# Reading an antibody interface on a CDGSH iron-sulfur protein

The target is a CDGSH iron-sulfur domain-containing protein from Mucilaginibacter: MEKTKLTINNNGSVKVEGDFEIVDAQGNVYGLQGRTVLSICRCGLSANKPFCDGSHKGHFEHDAIAFDLPPKKV

The starting antibody Fv, with heavy (HC) and light (LC) chains, is: VH: QVHLQQSGAELMKPGASVKISCKATGYIFIDDSIEWVKQRPGHGLEWLGEILIDFNIPHYNEKFKGKATFTTDTSSNTAYMQLSSLTSEDSAVYYCSRSNSETIMQYWGQGTSVTVSS VL: DIVMTQATPSIPVTPGESVSISCRSNKSLLDPYGLIPLYWFLQRPGQSPRLLIFRASKRASGVPDRFSGSGSGTAFTLRISRVEAADVGIYFCLQNQGHRYTFGAGTKLELK

Co-folded model of the target and the binder:
Amino acid sequence: MEKTKLTINNNGSVKVEGDFEIVDAQGNVYGLQGRTVLSICRCGLSANKPFCDGSHKGHFEHDAIAFDLPPKKV
Amino acid sequence: QVHLQQSGAELMKPGASVKISCKATGYIFIDDSIEWVKQRPGHGLEWLGEILIDFNIPHYNEKFKGKATFTTDTSSNTAYMQLSSLTSEDSAVYYCSRSNSETIMQYWGQGTSVTVSS
Amino acid sequence: DIVMTQATPSIPVTPGESVSISCRSNKSLLDPYGLIPLYWFLQRPGQSPRLLIFRASKRASGVPDRFSGSGSGTAFTLRISRVEAADVGIYFCLQNQGHRYTFGAGTKLELK
């Protein structure tokens, strides 16, 4: 089973690639218009939340370096 | 390294439309945008708007809504700007420029001169 | 819109001099994350603009260290030490507050 891939871009959005749904808090599905690649805002400035509209450019700094979360408690 | 190559100069009649291309070479990031900038002598630089390359989603400066239309062809890494209902006020050099997540307008095309005869 | 003012339209210089170019905004430039969205560009005669400085003070790749930017709030300065003939052209400031880009009118640097 292929995983949907989420890439955390430096100074930018979350790239989402694969077969996925995006839903609001009431469980209603966002219309993706056939997209299998899209971008989720991390900067909080997008006028098209939750999707990226480019507002992060020059306004958001993060060097995304992967790390391990602490062990899961049983 | 990114390079932007724009289409050649255009001599146009009033009322016509013109389409300017901007072809990018180099790495493309999902968050990158193409900015369009107008330069007339004595008027400095004006930002017309941008288009998010991977999504083909334009954002226009309100002043230029209805005048300029942005599109992309991701298979050829080319952005387009169409100017409609041309008047002498549209005579200018038009630049495309590429922005990424850290900086805006880091890479610039060579400019396209549009001349609208009166 | 945020208005960017470059009060000095032209500055004559002699090679080897240092020069400062001013840019003022009508509103404070500070984004919600504490970054200053102020940029400087150079357009040499017959060429496209080139990014020199981003976020008020950071040099773009390949820009010599004799170019430096400073300022905050509503007042910003580009300093060029030891001006060279290749530095002639028009210098523009640009703001990106609120994702609406506006340029200053430019300051022309020309040799005496």

The site combines strand residues, including Lys15 and Val37 to Ser39, with loops around Asn10, Cys43 to Leu45 and Cys52 to Glu61. Numbering runs sequentially along each chain; antibody residues carry HC or LC, and unprefixed residues are the target's. All structures and binding outcomes here come from a prediction model, and none from an assay.

## 1. HC 50 and 55

The starting design has no reliable pose, so its contacts are unknown. What happens on changing HC glutamate 50 to valine and HC phenylalanine 55 to proline, both in CDR-H2?

Result: The pair is predicted to be harmful. The pose stays uncertain, leaving no contacts to explain why.

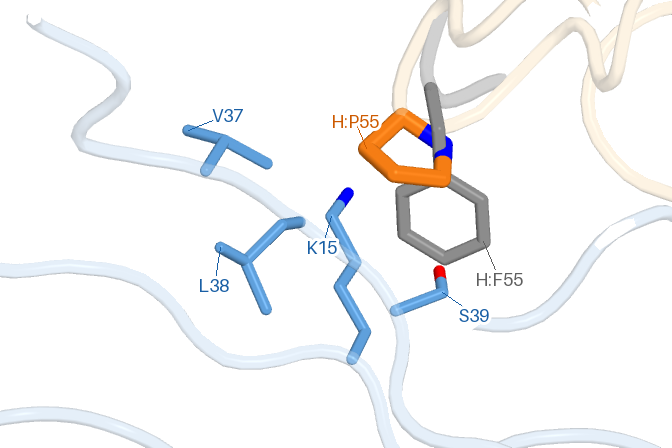
HC phenylalanine 55 to proline near Lys15 and Val37 to Ser39, with the old binder overlaid on the new pose (old side chain gray, new orange, target blue). In every panel, a dashed line is a polar contact in that particular model; the description keeps to bonds found in a majority of the models.

## 2. HC 57 and 101

Still without known contacts, how does the starting design respond to HC isoleucine 57 to leucine (CDR-H2) and HC serine 101 to asparagine (CDR-H3)?

Result: This variant is predicted to improve binding and becomes the best design so far. A pose emerges, with HC Leu57 against Asp53. HC Asn101 touches Asn11 and hydrogen-bonds to His56 and the Asn10 backbone, while its own backbone bonds to Gly58's. An amide both donates and accepts hydrogen bonds, which may suit this polar patch, though neither swap is isolated.

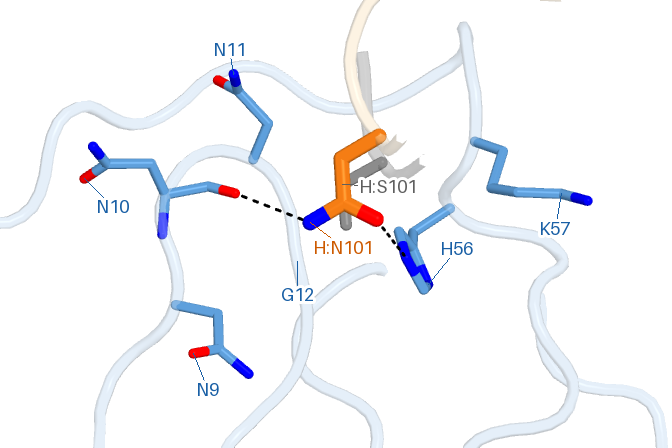
HC serine 101 to asparagine beside Asn10, Asn11 and His56.

## 3. HC 55 and LC 97

HC Phe55 rests on Ser39 and Cys52, and LC Gln97 in CDR-L3 grazes His59. What follows from HC phenylalanine 55 to glutamate with LC glutamine 97 to methionine?

Result: Together they are predicted to be helpful, and both are kept. HC Glu55 hydrogen-bonds to Ser39, while LC Met97 still only grazes His59. LC Asn96 gains packing on His59 and LC His99 loses Gly54. Pairing a carboxylate with a hydroxyl is a plausible benefit, but the swaps share the credit.

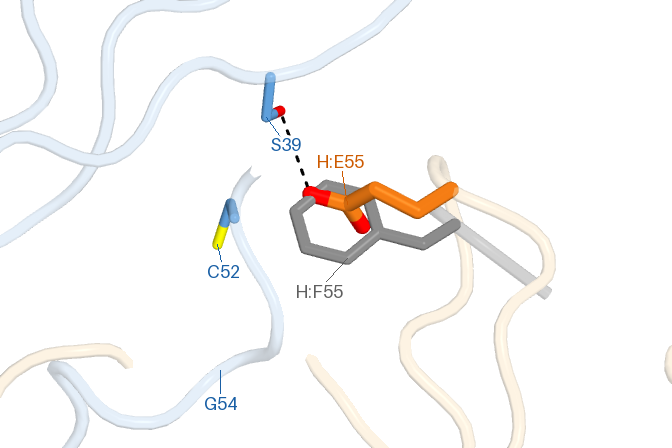
HC phenylalanine 55 to glutamate near Ser39, Cys52 and Gly54.

## 4. LC 32 and 55

LC Pro32 in CDR-L1 lies against Leu45, and LC Arg55 in CDR-L2 forms a salt bridge with Glu61. What about LC proline 32 to alanine plus LC arginine 55 to leucine?

Result: The swaps are predicted to impair binding, and the pose becomes uncertain. Losing the charge pair, the proline's rigidity, or both could be responsible.

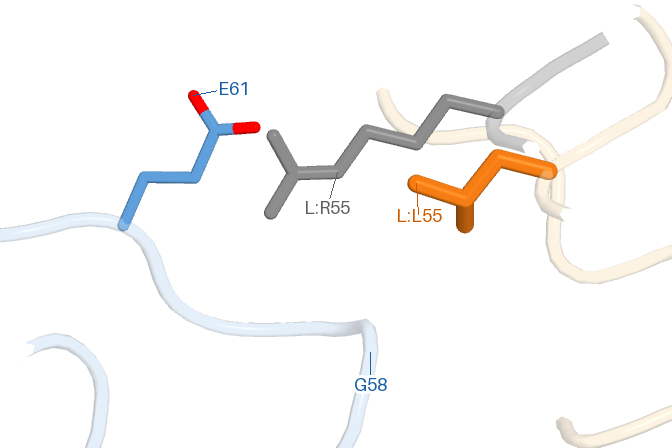
LC arginine 55 to leucine near Gly58 and Glu61.

## 5. HC 30 and 52

HC Ile30 in CDR-H1 brushes Lys15, and HC Leu52 in CDR-H2 covers Asp53 and Gly54. How do HC isoleucine 30 to tyrosine and HC leucine 52 to tyrosine fare?

Result: This variant is predicted to be harmful and has no dependable pose. Either ring may fit poorly where an aliphatic side chain sat.

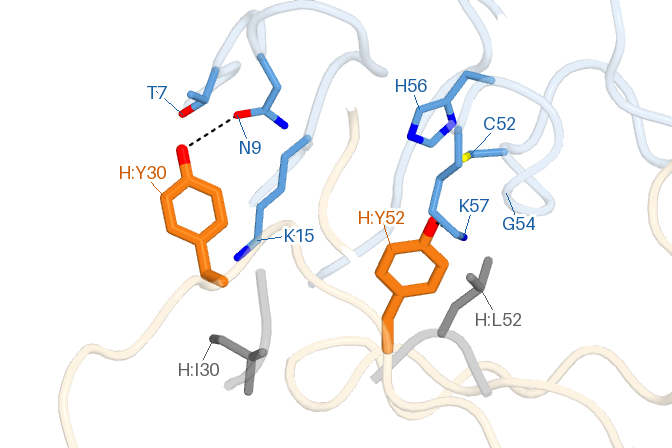
HC leucine 52 to tyrosine and HC isoleucine 30 to tyrosine near Lys15, Cys52, Gly54 and Lys57.

## 6. HC 99 and 104

In CDR-H3, HC Ser99 and HC Ile104 both touch Lys57. What is the effect of HC serine 99 to leucine with HC isoleucine 104 to valine?

Result: The combination is predicted to impair binding severely, and no reliable pose remains. Reshaping the space around Lys57 may leave the lysine without a good fit.

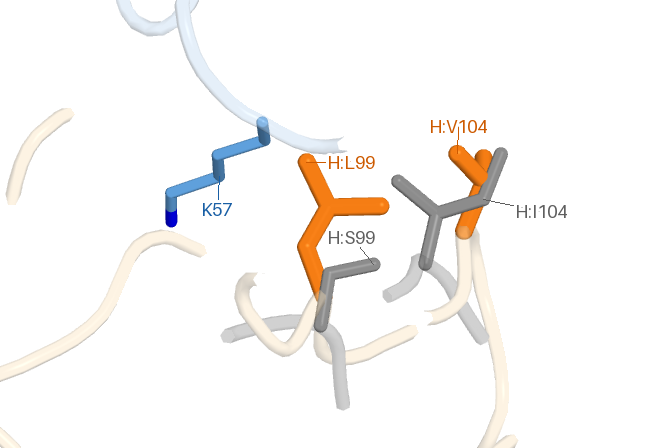
HC serine 99 to leucine and HC isoleucine 104 to valine around Lys57.

## 7. LC 37

LC Pro37 in CDR-L1 sits against His59. What does LC proline 37 to tyrosine do?

Result: This swap alone is predicted to be very harmful, leaving the pose uncertain. Tyrosine probably crowds His59 or loosens a loop that proline holds in shape.

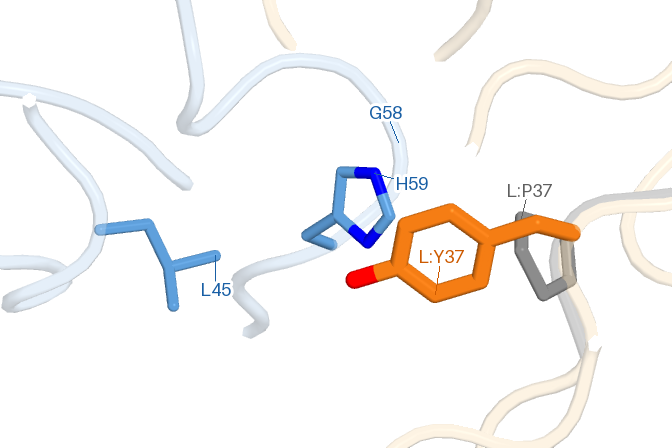
LC proline 37 to tyrosine near Leu45, Gly58 and His59, with the variant overlaid on the earlier design's pose.

## 8. HC 101

HC Asn101 links Asn10, Asn11, His56 and Gly58. How does HC asparagine 101 to glutamine, a methylene longer, compare?

Result: It is predicted to impair binding. HC Gln101 keeps Asn11 and His56 and reaches Asn9, but loses the bonds to the Asn10 and Gly58 backbones. Salt bridges gained elsewhere, to Lys15 and Lys57, do not compensate, suggesting that the amide's exact reach matters.

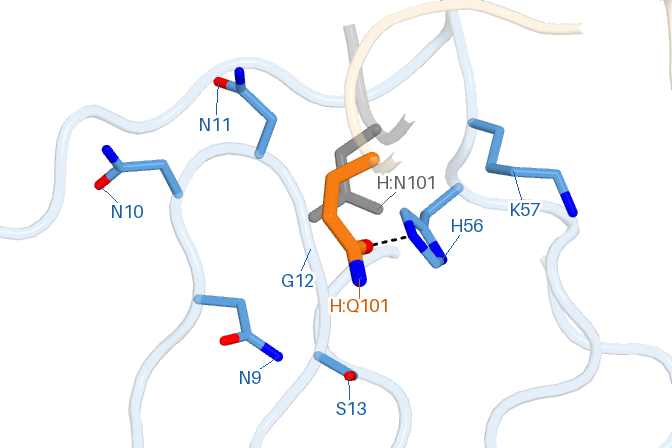
HC asparagine 101 to glutamine near Asn9 to Asn11 and His56.

## 9. HC 52 and LC 39

HC Leu52 lies on Asp53 and Gly54, while LC Tyr39 in CDR-L1 skims Gly58. What comes of HC leucine 52 to asparagine with LC tyrosine 39 to arginine?

Result: The variant is predicted to be highly harmful and yields no trustworthy pose. Lost nonpolar packing or a poorly placed positive charge could account for it.

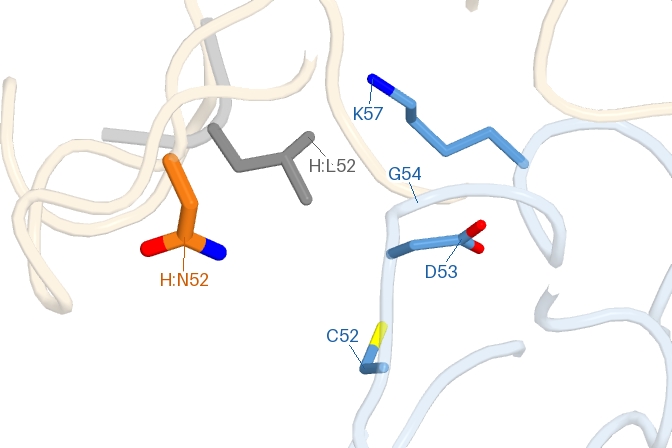
HC leucine 52 to asparagine near Cys52 to Gly54 and Lys57.

## 10. HC 54

HC Asp54 in CDR-H2 makes a salt bridge with Lys15. How does HC aspartate 54 to leucine play out?

Result: It is predicted to improve binding greatly and joins the best design so far. HC Leu54 packs against Lys15, Val37 and Leu38, and HC Asp31 takes over the salt bridge. HC Ser33 and HC Glu35 also gain polar contacts with Lys57. Covering the hydrophobic strand surface is probably worth more than an exposed charge pair at this position.

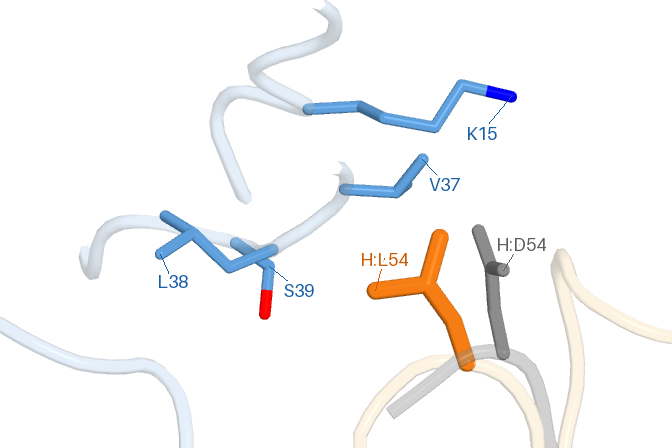
HC aspartate 54 to leucine beside Lys15, Val37 and Leu38.

## 11. LC 31 and 35

In CDR-L1, LC Asp31 hydrogen-bonds to His59, and LC Leu35 touches His59 and Glu61. What about LC aspartate 31 to glycine with LC leucine 35 to arginine?

Result: The pair is predicted to be harmless but brings no clear gain, so it is not kept. LC Gly31 hardly reaches His59, while LC Arg35 forms a salt bridge with Glu61. LC Pro32 and LC Tyr33 pick up His59 packing, and the polar contacts of HC Ser33 and HC Glu35 with Lys57 lapse. Gains and losses may cancel.

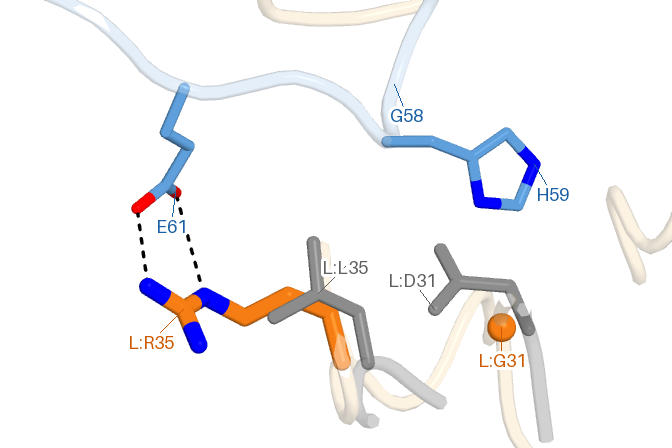
LC leucine 35 to arginine and LC aspartate 31 to glycine near Gly58, His59 and Glu61.

## 12. HC 52

HC Leu52 still covers Asp53 and Gly54. What does HC leucine 52 to tryptophan do on its own?

Result: The swap is predicted to be harmful. HC Trp52 reaches further, to Cys52 and His56, and HC Glu55 gains a salt bridge with the target's Arg35. However, HC Ser33 and HC Glu35 lose their polar contacts with Lys57. With the tyrosine and asparagine variants, this suggests a preference for a medium-sized nonpolar side chain.

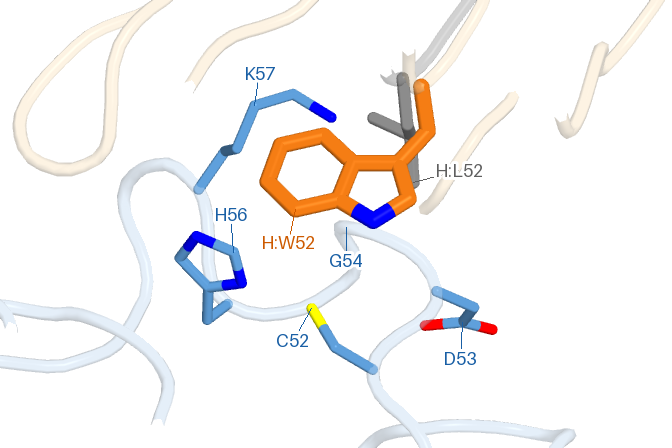
HC leucine 52 to tryptophan beside Cys52 to Gly54, His56 and Lys57.

## 13. HC 101

HC Asn101 bonds to Asn10, His56 and Gly58 and leans on Asn11. What follows from HC asparagine 101 to threonine?

Result: Threonine is predicted to impair binding sharply. It retains Asn10 and Asn11 but loses His56 and Gly58, and LC packing on His59 and Phe60 thins. Glutamine appears too long and threonine too short to bridge both target loops as asparagine does.

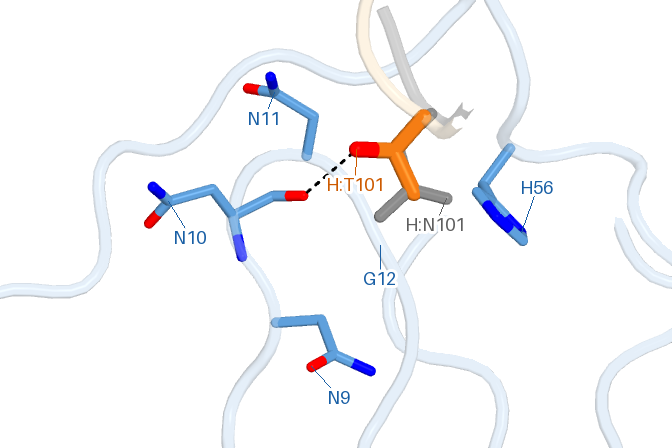
HC asparagine 101 to threonine near Asn10, Asn11 and His56.

## 14. HC 54 and LC 96

HC Leu54 covers Lys15, Val37 and Leu38; LC Asn96 in CDR-L3 hydrogen-bonds to His59 and the Lys57 backbone. How do HC leucine 54 to alanine and LC asparagine 96 to serine fare?

Result: Together they are predicted to be very harmful. HC Ala54 merely brushes Val37, and LC Ser96 keeps only its backbone bond to His59. Both side chains seem too short for their former partners, though the blame cannot be divided.

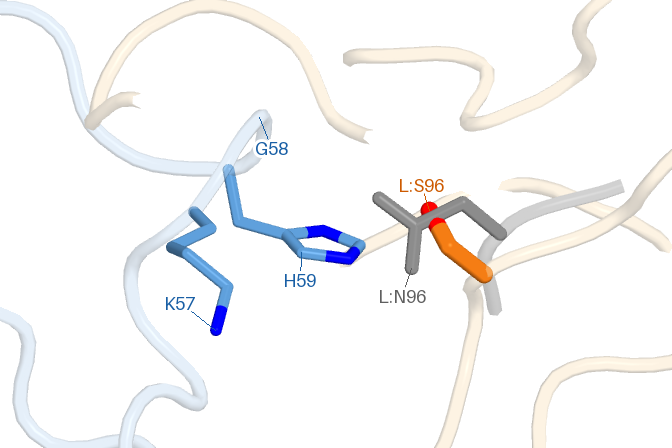
LC asparagine 96 to serine near Lys57, Gly58 and His59.

## 15. LC 35

LC Leu35 rests on His59 and Glu61. What happens with LC leucine 35 to glycine?

Result: This swap is predicted to be helpful and is carried forward. LC Gly35 makes no lasting contact, but LC Tyr33 gains His59 and LC Arg55 bonds to the Gly58 backbone. Some contacts with Lys57 and His59 lapse. Glycine may give the neighbors room or flexibility to settle, although the contacts alone do not establish why.

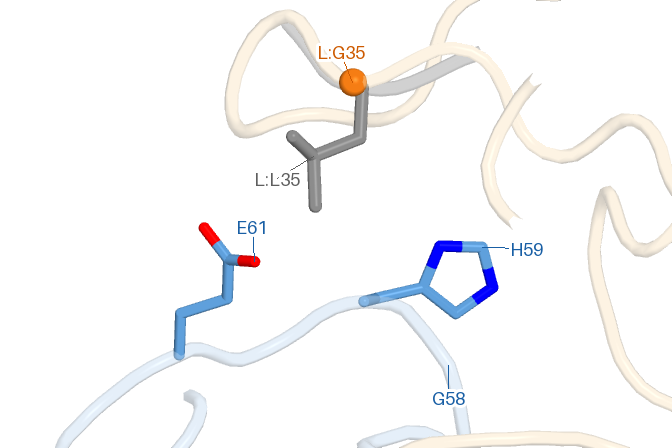
LC leucine 35 to glycine near Gly58, His59 and Glu61.

## 16. LC 31

LC Asp31 touches His59 and hydrogen-bonds to it. What is the effect of LC aspartate 31 to tyrosine?

Result: It is predicted to impair binding markedly. LC Tyr31 packs against His59 without the hydrogen bond, and LC Asn96 loses its backbone bond to that histidine. Since glycine was tolerated here alongside LC Arg35, bulk may matter more than the missing carboxylate.

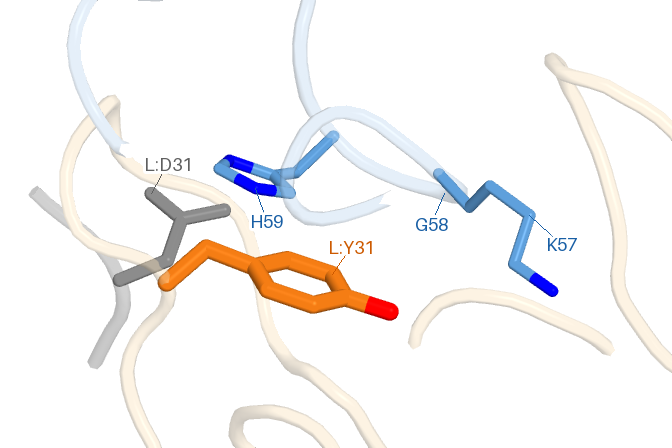
LC aspartate 31 to tyrosine near Lys57, Gly58 and His59.

## 17. HC 33 and 99

HC Ser33 in CDR-H1 and HC Ser99 both lie against Lys57. What comes of HC serine 33 to histidine with HC serine 99 to aspartate?

Result: The variant is predicted to be strongly harmful. HC His33 hydrogen-bonds to Lys57 and HC Asp99 forms a salt bridge with it. Yet HC Asn101 loses its His56 packing and Gly58 bond, and HC Ile104 leaves Lys57. The larger side chains probably displace CDR-H3, costing more than they add.

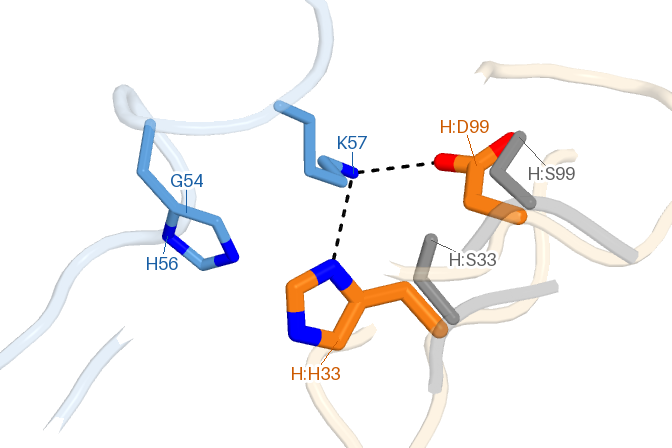
HC serine 33 to histidine and HC serine 99 to aspartate near Gly54, His56 and Lys57.

## 18. HC 104

HC Ile104 packs against Lys57. What does HC isoleucine 104 to valine do by itself?

Result: It is predicted to be harmless, with no clear gain, and isoleucine stays. HC Val104 only grazes Lys57, while HC Glu35 regains its salt bridge there. This points to HC Leu99 as the likelier problem in variant 6, although the surrounding design has since changed.

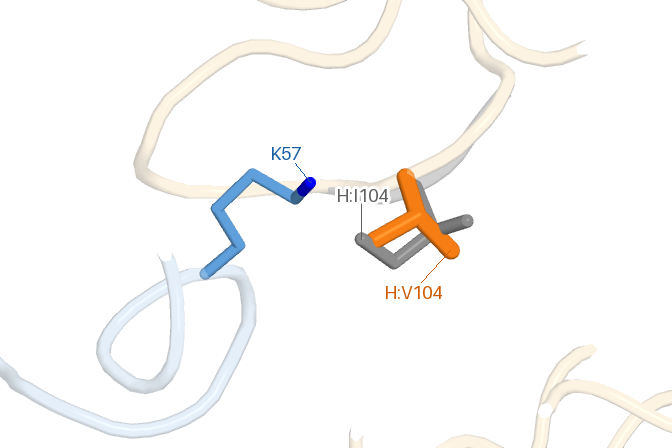
HC isoleucine 104 to valine beside Lys57.

## What the target wants

The best design overall is variant 15, with a confident modelled interface and far better predicted binding than the start: VH: QVHLQQSGAELMKPGASVKISCKATGYIFIDDSIEWVKQRPGHGLEWLGEILILENLPHYNEKFKGKATFTTDTSSNTAYMQLSSLTSEDSAVYYCSRSNNETIMQYWGQGTSVTVSS VL: DIVMTQATPSIPVTPGESVSISCRSNKSLLDPYGGIPLYWFLQRPGQSPRLLIFRASKRASGVPDRFSGSGSGTAFTLRISRVEAADVGIYFCLQNMGHRYTFGAGTKLELK

It carries HC Leu54, Glu55, Leu57 and Asn101, plus LC Gly35 and Met97.

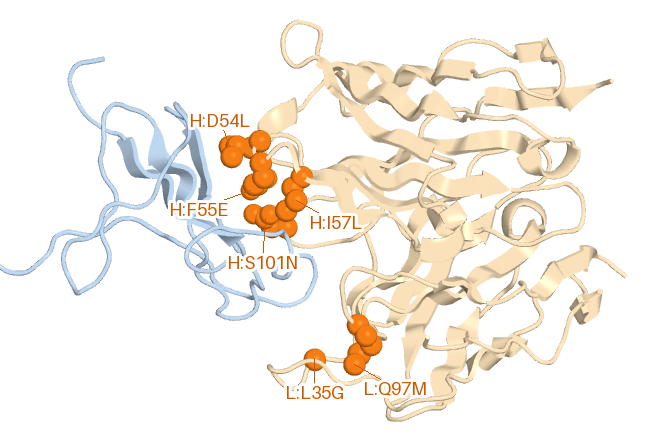
The final complex, target pale blue and binder pale orange, with side chains that differ from the start as orange spheres.

The predictions favor leucine at HC 54 over Val37 and Leu38, leucine at HC 52 over Asp53 and Gly54, and asparagine at HC 101 bridging Asn10 and His56. Around Lys57, they favor small serines at HC 33 and 99, with isoleucine or valine at HC 104. Near His59, they favor a compact CDR-L1 with LC Pro37 and Gly35.

Other modelled contacts are less directly tested. HC Asp31 pairs with Lys15, HC Glu50 with Lys57, and LC Arg55 and LC Lys58 with Glu61. HC Glu55 bonds to Ser39, LC Asp31 and LC Asn96 to His59, and LC His99 to Ser55, while LC Tyr33 covers Leu45 and Phe60.

The predictions disfavor large rings at HC 52, LC 31 and LC 37, glutamine or threonine at HC 101, and crowding around Lys57, even when it adds a salt bridge.